The target was the type IV secretion system protein VirD4 from Mycobacteriaceae.

Target sequence: MPSDDPTVDVESAHTAIVQAETLLRVGRPGMGRSRPADFWDVQAVQPLAALLFAASPLGNGQGMDWVRAALANVDPEDVQSPGWAHAAMRCSVSAPMLGQSVVRTLTCDPRQRDSIVAAVRAAIVDTDGLHRQRRCG

Starting nanobody, numbered sequentially along the chain: EVQLLESGGGEVQPGGSLRLSCAASGFTSGDSVMSWYRQAPGKQREWVSHIFIDGTTLYAESVKGRFTISRDNAKNTLYLQMSSLRAEDTAVYYCARADVSYDDNPPVWGQGTLVTVKP

Folding the sequences together gives this model.
Amino acid sequence: MPSDDPTVDVESAHTAIVQAETLLRVGRPGMGRSRPADFWDVQAVQPLAALLFAASPLGNGQGMDWVRAALANVDPEDVQSPGWAHAAMRCSVSAPMLGQSVVRTLTCDPRQRDSIVAAVRAAIVDTDGLHRQRRCG
Amino acid sequence: EVQLLESGGGEVQPGGSLRLSCAASGFTSGDSVMSWYRQAPGKQREWVSHIFIDGTTLYAESVKGRFTISRDNAKNTLYLQMSSLRAEDTAVYYCARADVSYDDNPPVWGQGTLVTVKP
């Protein structure tokens, strides 16, 4: 049974990616969502995995509450507040490929960045709903 | 006794180049996020760049493509290579340890080095 907080099970960059793929429904056709994963869901896998890793016991340990607080903060200067630059910093210690994906997201065209951020946000909102369904079952 | 010492500032003409150095002592700079900031007269201190522990870099939009942050771990020294300098780059430049992963390691700042780009 998965935990209520997907960051708790993150033990490596790989498990962070698996958790992110699950949340975005990438590589899982027929998962009971009304729409399939699109291009931006695929592009969001590694950046979402970075946020999960940063909030995991391997990172700051603050869990999904931290991830939710970080979502809107795309300021590349701000490595201290919950945010994408902080996640890149945490990943740079032991998961550099994940941190590099965040840096690419922060430095690409703002329309592309905003599309990736939106996919991440939607996955987290859908996880809240999916998680409640599993607990009821 | 944690210290940062900047050097390499000076006067330069527009379009010119300059390399700033920041010698770290009392800690291993390769174990920290290191940053450059700058402050022009009468303005707030402005972020220039970060270099992360794995060597990944970020830049303020105003310097992207013109400035390069780097680090020589053997010399415990941080660098900022500045190219295509403009009058707006005139400022005192500070290096900093932006180590948010250690609760008992407060941010450390150097004394600064002045860069003047002549009009």

All the structures and binding effects described here were predicted by computation, and none was measured.

The first mutant changed the binder's L to F at position 58, A to L at 98 and V to T at 100. L58 had rested against target P76 and V103, A98 had grazed target V79, and V100 had lain against target Q80 and M89. The mutant was a poorer predicted binder, so the starting design remained the current lead. F58 reached further, to target L106 and T107, but T100 traded the valine's packing for a backbone hydrogen bond to target R90, and binder D54 came off target P96. Those losses may have outweighed the added reach of the ring.

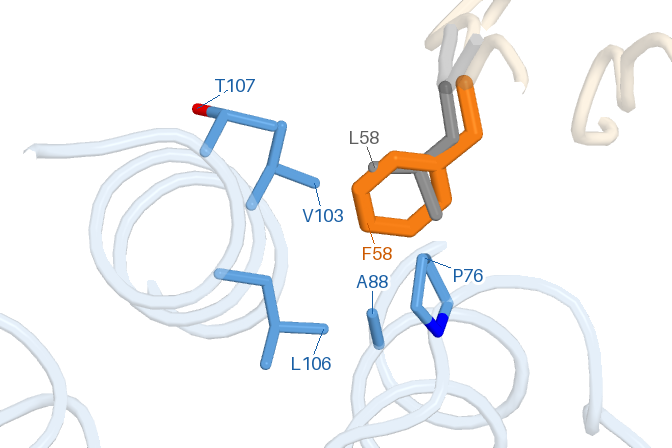
L to F at position 58, with the old side chain gray, the new one orange, and target P76, V103, L106 and T107 blue. Only one of the repeated predictions is pictured each time, with dashes for its possible hydrogen bonds; the text goes by what most predictions agree on, which may be fewer bonds.

Next came V to Y at position 33 and F to S at 52. V33 had touched target M89, while F52, in CDR2, had lain across target V79, A88, S92 and V103. The pair was predicted to be severely damaging. No reliable complex emerged, perhaps because serine left a largely hydrophobic patch uncovered or because tyrosine crowded its edge.

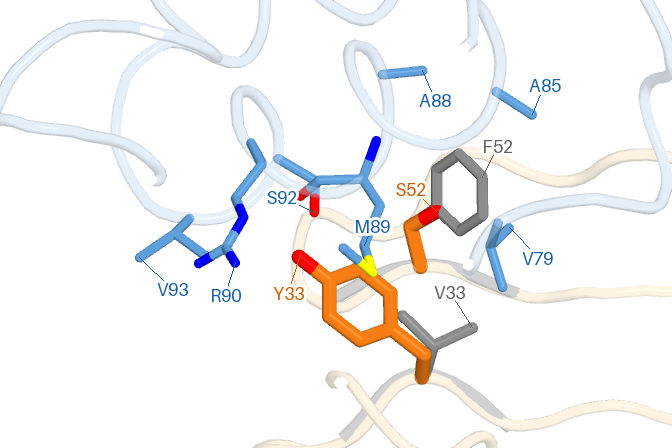
V to Y at 33 and F to S at 52, overlaid on the lead's pose near target V79, A88, M89 and S92.

The third mutant carried D to N at position 31, I to V at 53 and Y to S at 102. Only I53 had made steady contact, with target V93. These edits were predicted to boost binding greatly, and all three passed into the current lead. V53 packed against target S92 as well as V93 and made a backbone hydrogen bond to S92, while N31 and S102 found no steady partner. Being a carbon smaller, valine may have let the CDR2 backbone settle closer to the target helix, although its share of the gain could not be separated from the others.

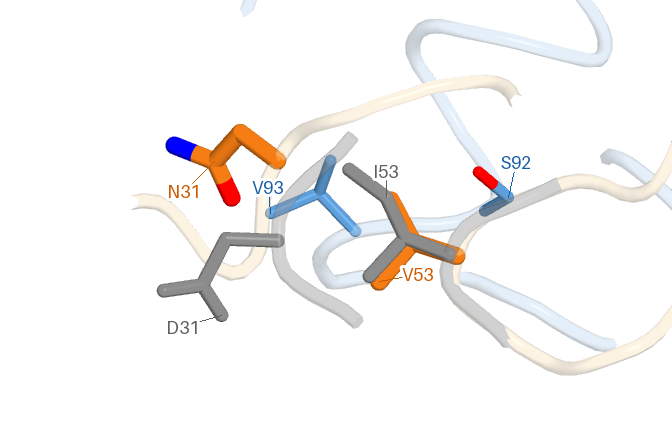
I to V at 53 and D to N at 31, with target S92 and V93.

On that background came D to T at position 54, S to W at 101 and N to Y at 105. In the current lead, D54 sat against target S92 and P96 and hydrogen-bonded to target Q100. S101 brushed target R90, and N105 had no lasting contact. This was a much poorer predicted binder, with no dependable placement on the target. Losing the aspartate's hydrogen bond and fitting two large rings into CDR3 were both plausible costs.

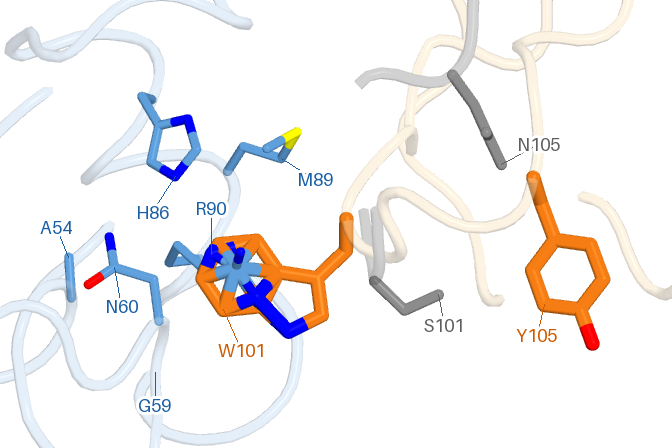
S to W at 101 and N to Y at 105, with target H86, M89 and R90.

Another mutant combined V to R at position 33, F to I at 52 and V to S at 53. Between them, the old residues had covered target V79, A88, M89, S92 and V93. Predicted binding was sharply diminished, and the binder's position became uncertain. A charge beside methionine, the loss of the ring and a polar replacement for valine could each have spoiled this mostly nonpolar contact.

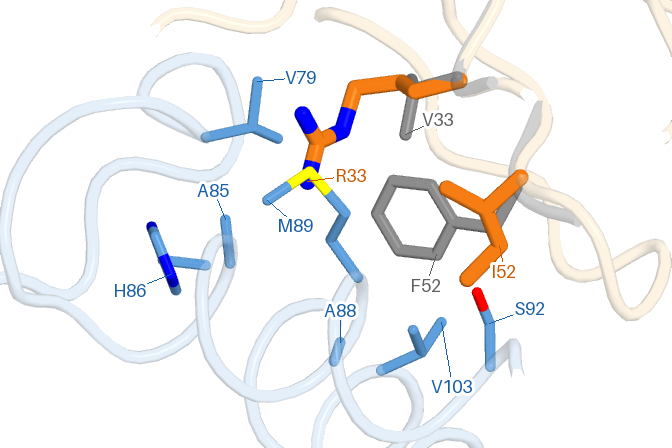
F to I at 52 and V to R at 33, overlaid on the lead's pose beside target V79, A88, M89 and S92.

The sixth mutant made two edits in CDR3, A to T at position 98 and S to L at 101. The old residues had only skimmed target Q80 and R90, respectively. The combination was predicted to be highly damaging and gave no trustworthy complex. Such light contacts did not explain the loss, though leucine may have fitted poorly near the target's arginine or altered the loop's shape.

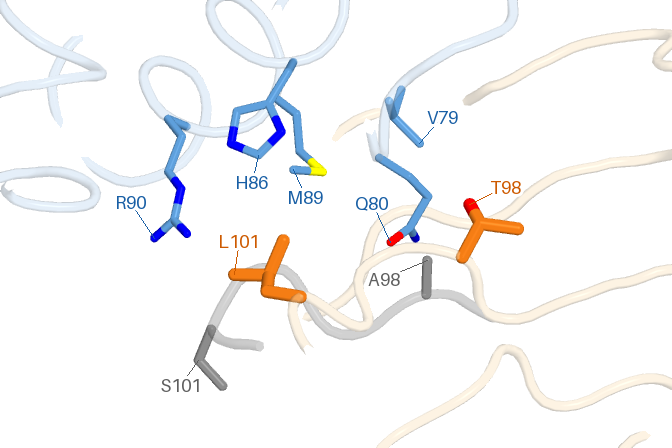
S to L at 101 and A to T at 98, overlaid on the lead's pose near target Q80, M89 and R90.

D to Y at position 54 was then paired with N to M at 105. D54 had supplied the hydrogen bond to target Q100, whereas N105 had no regular partner. The result was a far poorer predicted binder. Y54 still lay against target S92 and P96 but lacked the hydrogen bond, M105 just reached target Q80, and binder F52 exchanged target S92 for V103. The tyrosine probably both removed a useful polar contact and disturbed the neighbouring ring.

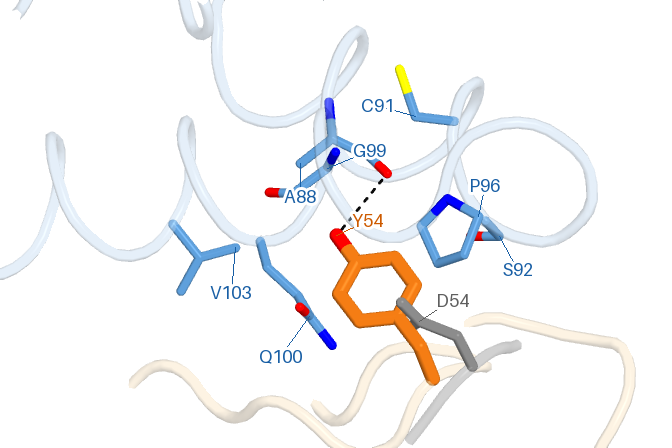
D to Y at 54, among target S92, P96, Q100 and V103.

D to Y at position 54 appeared again, now with V to Y at 100. D54 had engaged target S92, P96 and Q100, and binder V100 had leaned on target M89 and R90. These edits were predicted to diminish binding greatly. The binder could not be placed with confidence. With two different companions giving similar losses, suspicion fell on the shared edit at 54, although it was never tried alone.

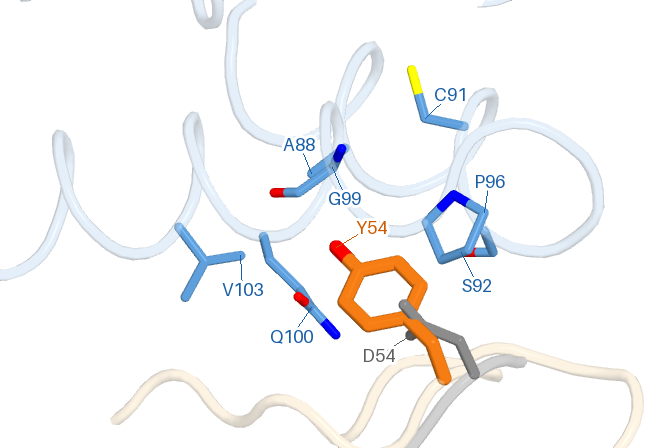
D to Y at 54, with target A88, S92, P96 and Q100.

The ninth mutant had F to L at position 52 and L to A at 58. F52 had covered target V79, A88, M89 and S92, and L58 had bridged target P76 and V103. This was predicted to be very damaging. The binder adopted another pose, with L52 scarcely reaching target V103 and A58 against target V79. Both replacements were still hydrophobic, which suggested that this surface also needed enough side-chain volume to fill it.

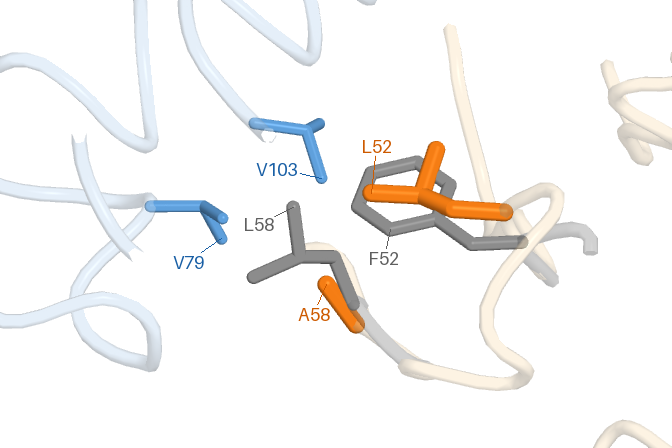
F to L at 52 and L to A at 58, with the lead superposed on the mutant's pose beside target V79 and V103.

Three CDR2 edits followed: H to Y at position 50, F to Y at 52 and V to I at 53. H50 had touched target E77 and V79 and hydrogen-bonded to the E77 backbone. F52 had occupied the patch around target A88, and V53 had held target S92 and V93. A much poorer predicted binder resulted, without a credible pose. Since the starting design had accommodated isoleucine at 53, the tyrosines were the likelier cause, perhaps by breaking the histidine's hydrogen bond or burying an unpaired hydroxyl.

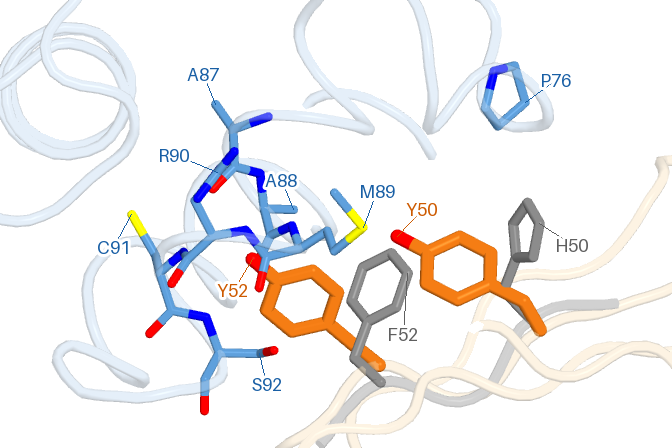
F to Y at 52 and H to Y at 50, overlaid on the lead's pose near target P76, A88, M89 and S92.

The next mutant brought together T to S at position 56, S to D at 101 and P to T at 106. T56 had rested on target V103, S101 had lightly touched target R90, and P106 had made no consistent contact. The set was predicted to diminish binding steeply. The pose changed, and none of the new residues held a steady contact, so the aspartate gained no salt bridge to target R90. Losing the threonine methyl at 56 may have contributed.

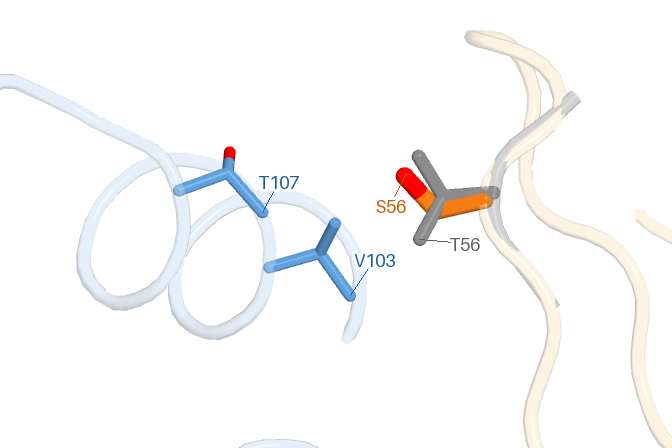
T to S at 56, with the lead superposed on the mutant's pose near target V103 and T107.

In the twelfth mutant the edits were F to R at position 52, T to S at 56 and S to G at 101. These replaced the ring on the target's V79 and M89 patch, a contact with target V103 and a glancing one with target R90. It was a poorer predicted binder. In a rearranged complex, R52 formed salt bridges with target D75 and E77, S56 had no steady partner, and G101 grazed target P76 and T107. The arginine seemingly drew the binder toward an acidic loop without making up for the lost packing.

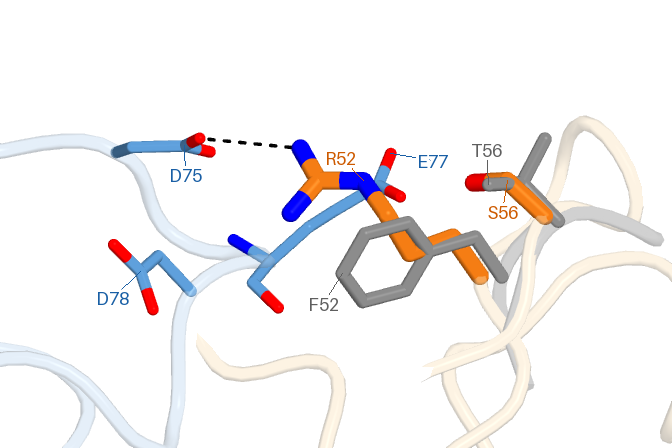
F to R at 52 and T to S at 56, with the lead superposed on the mutant's pose beside target D75, E77 and D78.

D to T at position 54 then came with D to T at 103. D54 had bonded to target Q100, and binder D103 had made a hydrogen bond to target Q62 and a salt bridge with target R90. The double edit was predicted to be severely damaging, leaving no well-defined complex. Threonine, neutral and shorter in reach, probably could not stand in for one or both carboxylates.

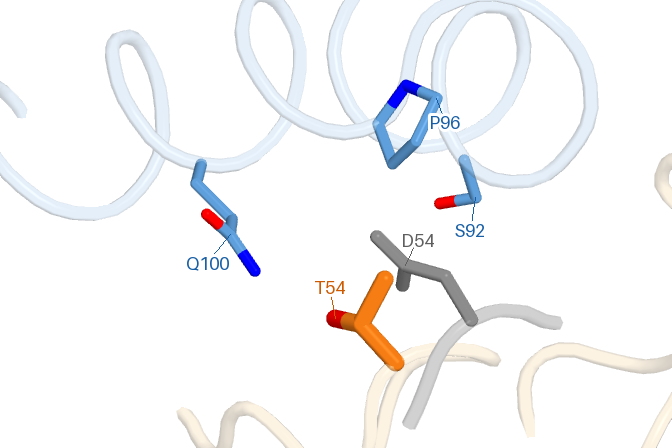
D to T at 54, with target S92, P96 and Q100.

The fourteenth mutant changed N to Y at position 31, V to F at 33 and S to Q at 101. N31 had lacked a steady contact, V33 had met target M89, and S101 had brushed target R90. Predicted binding was diminished. The binder moved to a different surface, with Y31 on target A13, I17 and M97, F33 on target I17, and Q101 making a backbone hydrogen bond to target Q112. The new CDR1 rings may have favored a competing hydrophobic patch that offered less overall.

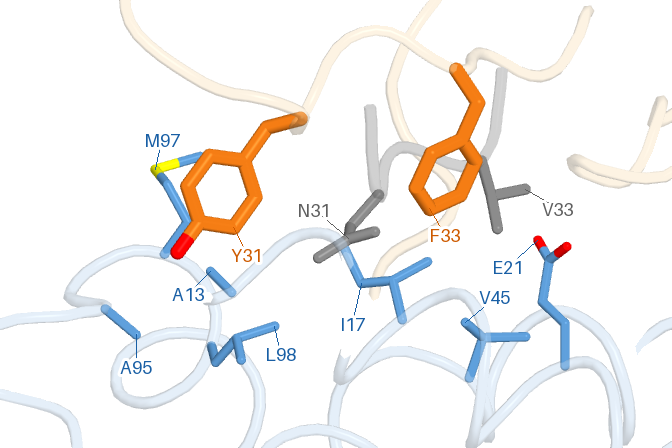
V to F at 33 and N to Y at 31, with the lead superposed on the mutant's pose near target A13, I17 and M97.

F to Y at position 52 was next combined with L to Q at 58. F52 had lain over target V79, A88, M89 and S92, and L58 against target P76 and V103. This mutant was a far poorer predicted binder, and its orientation was unresolved. Both edits brought polar groups to a mostly nonpolar surface, where they would probably have shed water without finding good partners.

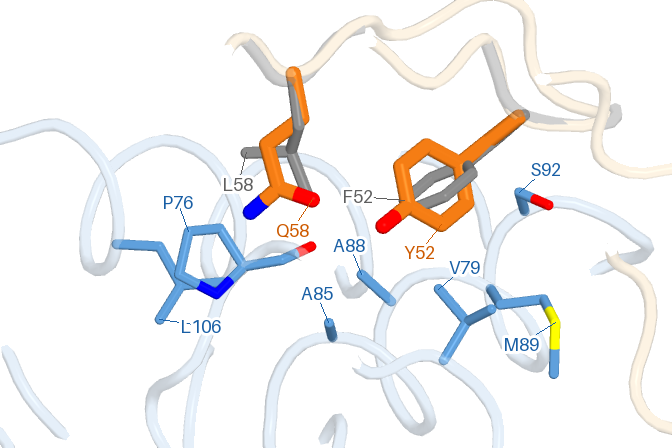
F to Y at 52 and L to Q at 58, overlaid on the lead's pose among target P76, V79, A88 and M89.

Then came T to V at position 56, D to E at 103 and N to Y at 105. T56 had touched target V103, binder D103 had paired with target Q62 and R90, and N105 had no fixed contact. Together the edits were predicted to be damaging. V56 packed against target Q100 and V103, but E103 only skimmed target Q62, and Y105 engaged nothing steadily. Glutamate kept the charge yet lost the salt bridge, suggesting that side-chain length mattered here.

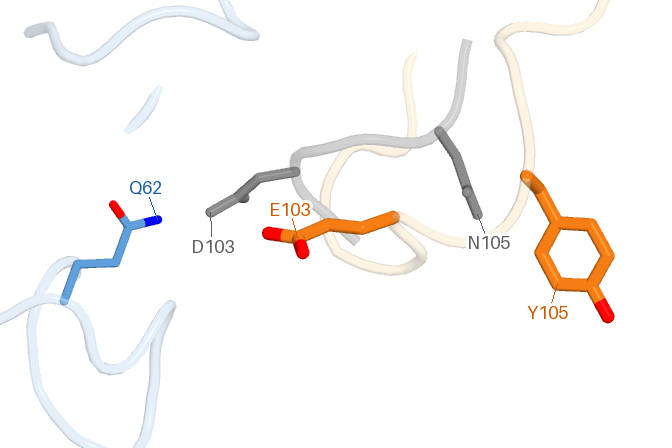
D to E at 103 and N to Y at 105, with the lead superposed on the mutant's pose beside target Q62.

The seventeenth mutant joined A to T at position 98 with P to T at 106. A98 had just reached target Q80, and P106 had no steady partner. The pair was predicted to be advantageous, and both edits entered the current lead. T98 grazed target V79 and M89, T106 grazed target Q80, and binder S102 gained a backbone hydrogen bond to target R90. The benefit was probably indirect, through a reseating of CDR3. Each threonine had earlier appeared in a much poorer predicted binder that also replaced S101, so either the accompanying edits caused those losses or the threonines worked only together.

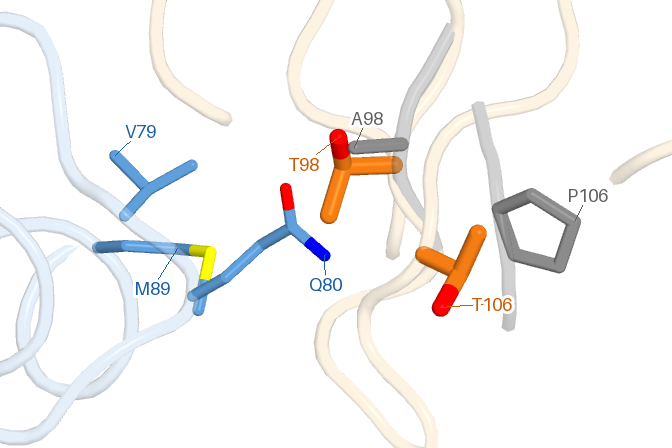
A to T at 98 and P to T at 106, with target V79, Q80 and M89.

That lead received T to I at position 28 and S to P at 102. T28 had made no regular contact, and S102 had provided its backbone hydrogen bond to target R90. The edits were predicted to be tolerated, with little change either way, and the current lead was kept. P102 lightly touched target G59, N60 and R90. Binder V100 also lost its backbone bond to R90, but binder S101 gained one and binder N31 settled against target V93, so gains and losses may have cancelled.

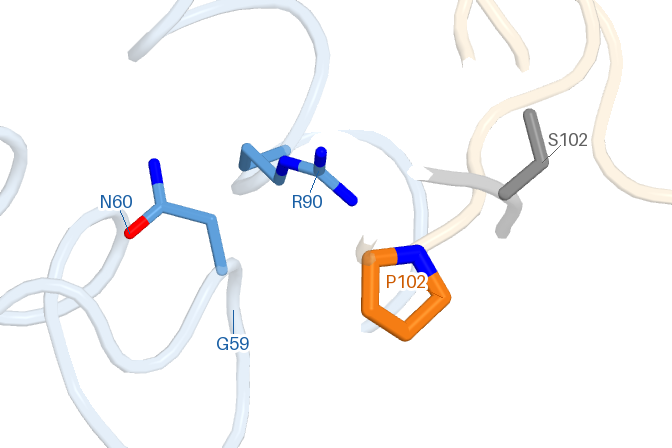
S to P at 102, with the lead superposed on the mutant's pose near target G59, N60 and R90.

The best design was therefore the seventeenth mutant, a far better predicted binder than the start, with a confidently modelled interface. It carried D to N at position 31, I to V at 53, A to T at 98, Y to S at 102 and P to T at 106.

Final sequence: EVQLLESGGGEVQPGGSLRLSCAASGFTSGNSVMSWYRQAPGKQREWVSHIFVDGTTLYAESVKGRFTISRDNAKNTLYLQMSSLRAEDTAVYYCARTDVSSDDNTPVWGQGTLVTVKP

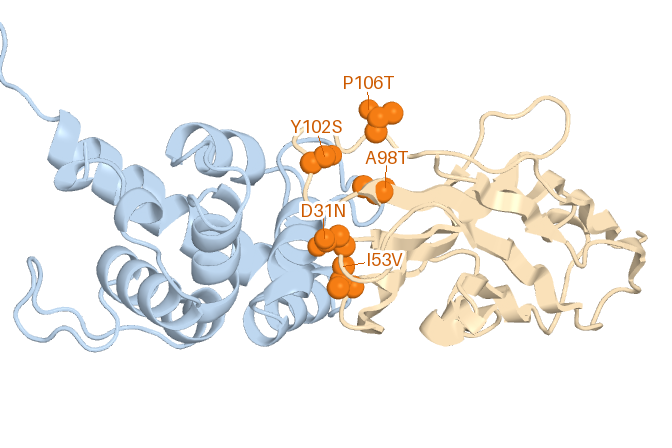
The final complex, with the target pale blue, the binder pale orange and side chains that differ from the start as orange spheres.

The predictions favored a binder anchored by CDR2. At its center was F52, a plain aromatic ring on target V79, A88, M89 and S92, and every mutant that replaced it fared worse, though always alongside other edits. Around it they favored compact valines at 33 and 53, threonine at 56 and leucine at 58 against target V103, and aspartate at 54 bonded to target Q100. Binder H50 and the never-edited W47 held the target's loop around E77.

In CDR3 the predictions favored small or polar side chains and a loop gathered around target R90, which in the best design made hydrogen bonds with binder N105 and the backbones of binder V100 and S102. That arrangement came with threonines at 98 and 106, and with S101 and D103 retained. The predictions generally went against combinations that put charged, polar or undersized residues on the hydrophobic patch, added bulky rings at 33, 54, 100 or 101, or gained new contacts by moving the binder out of this pose.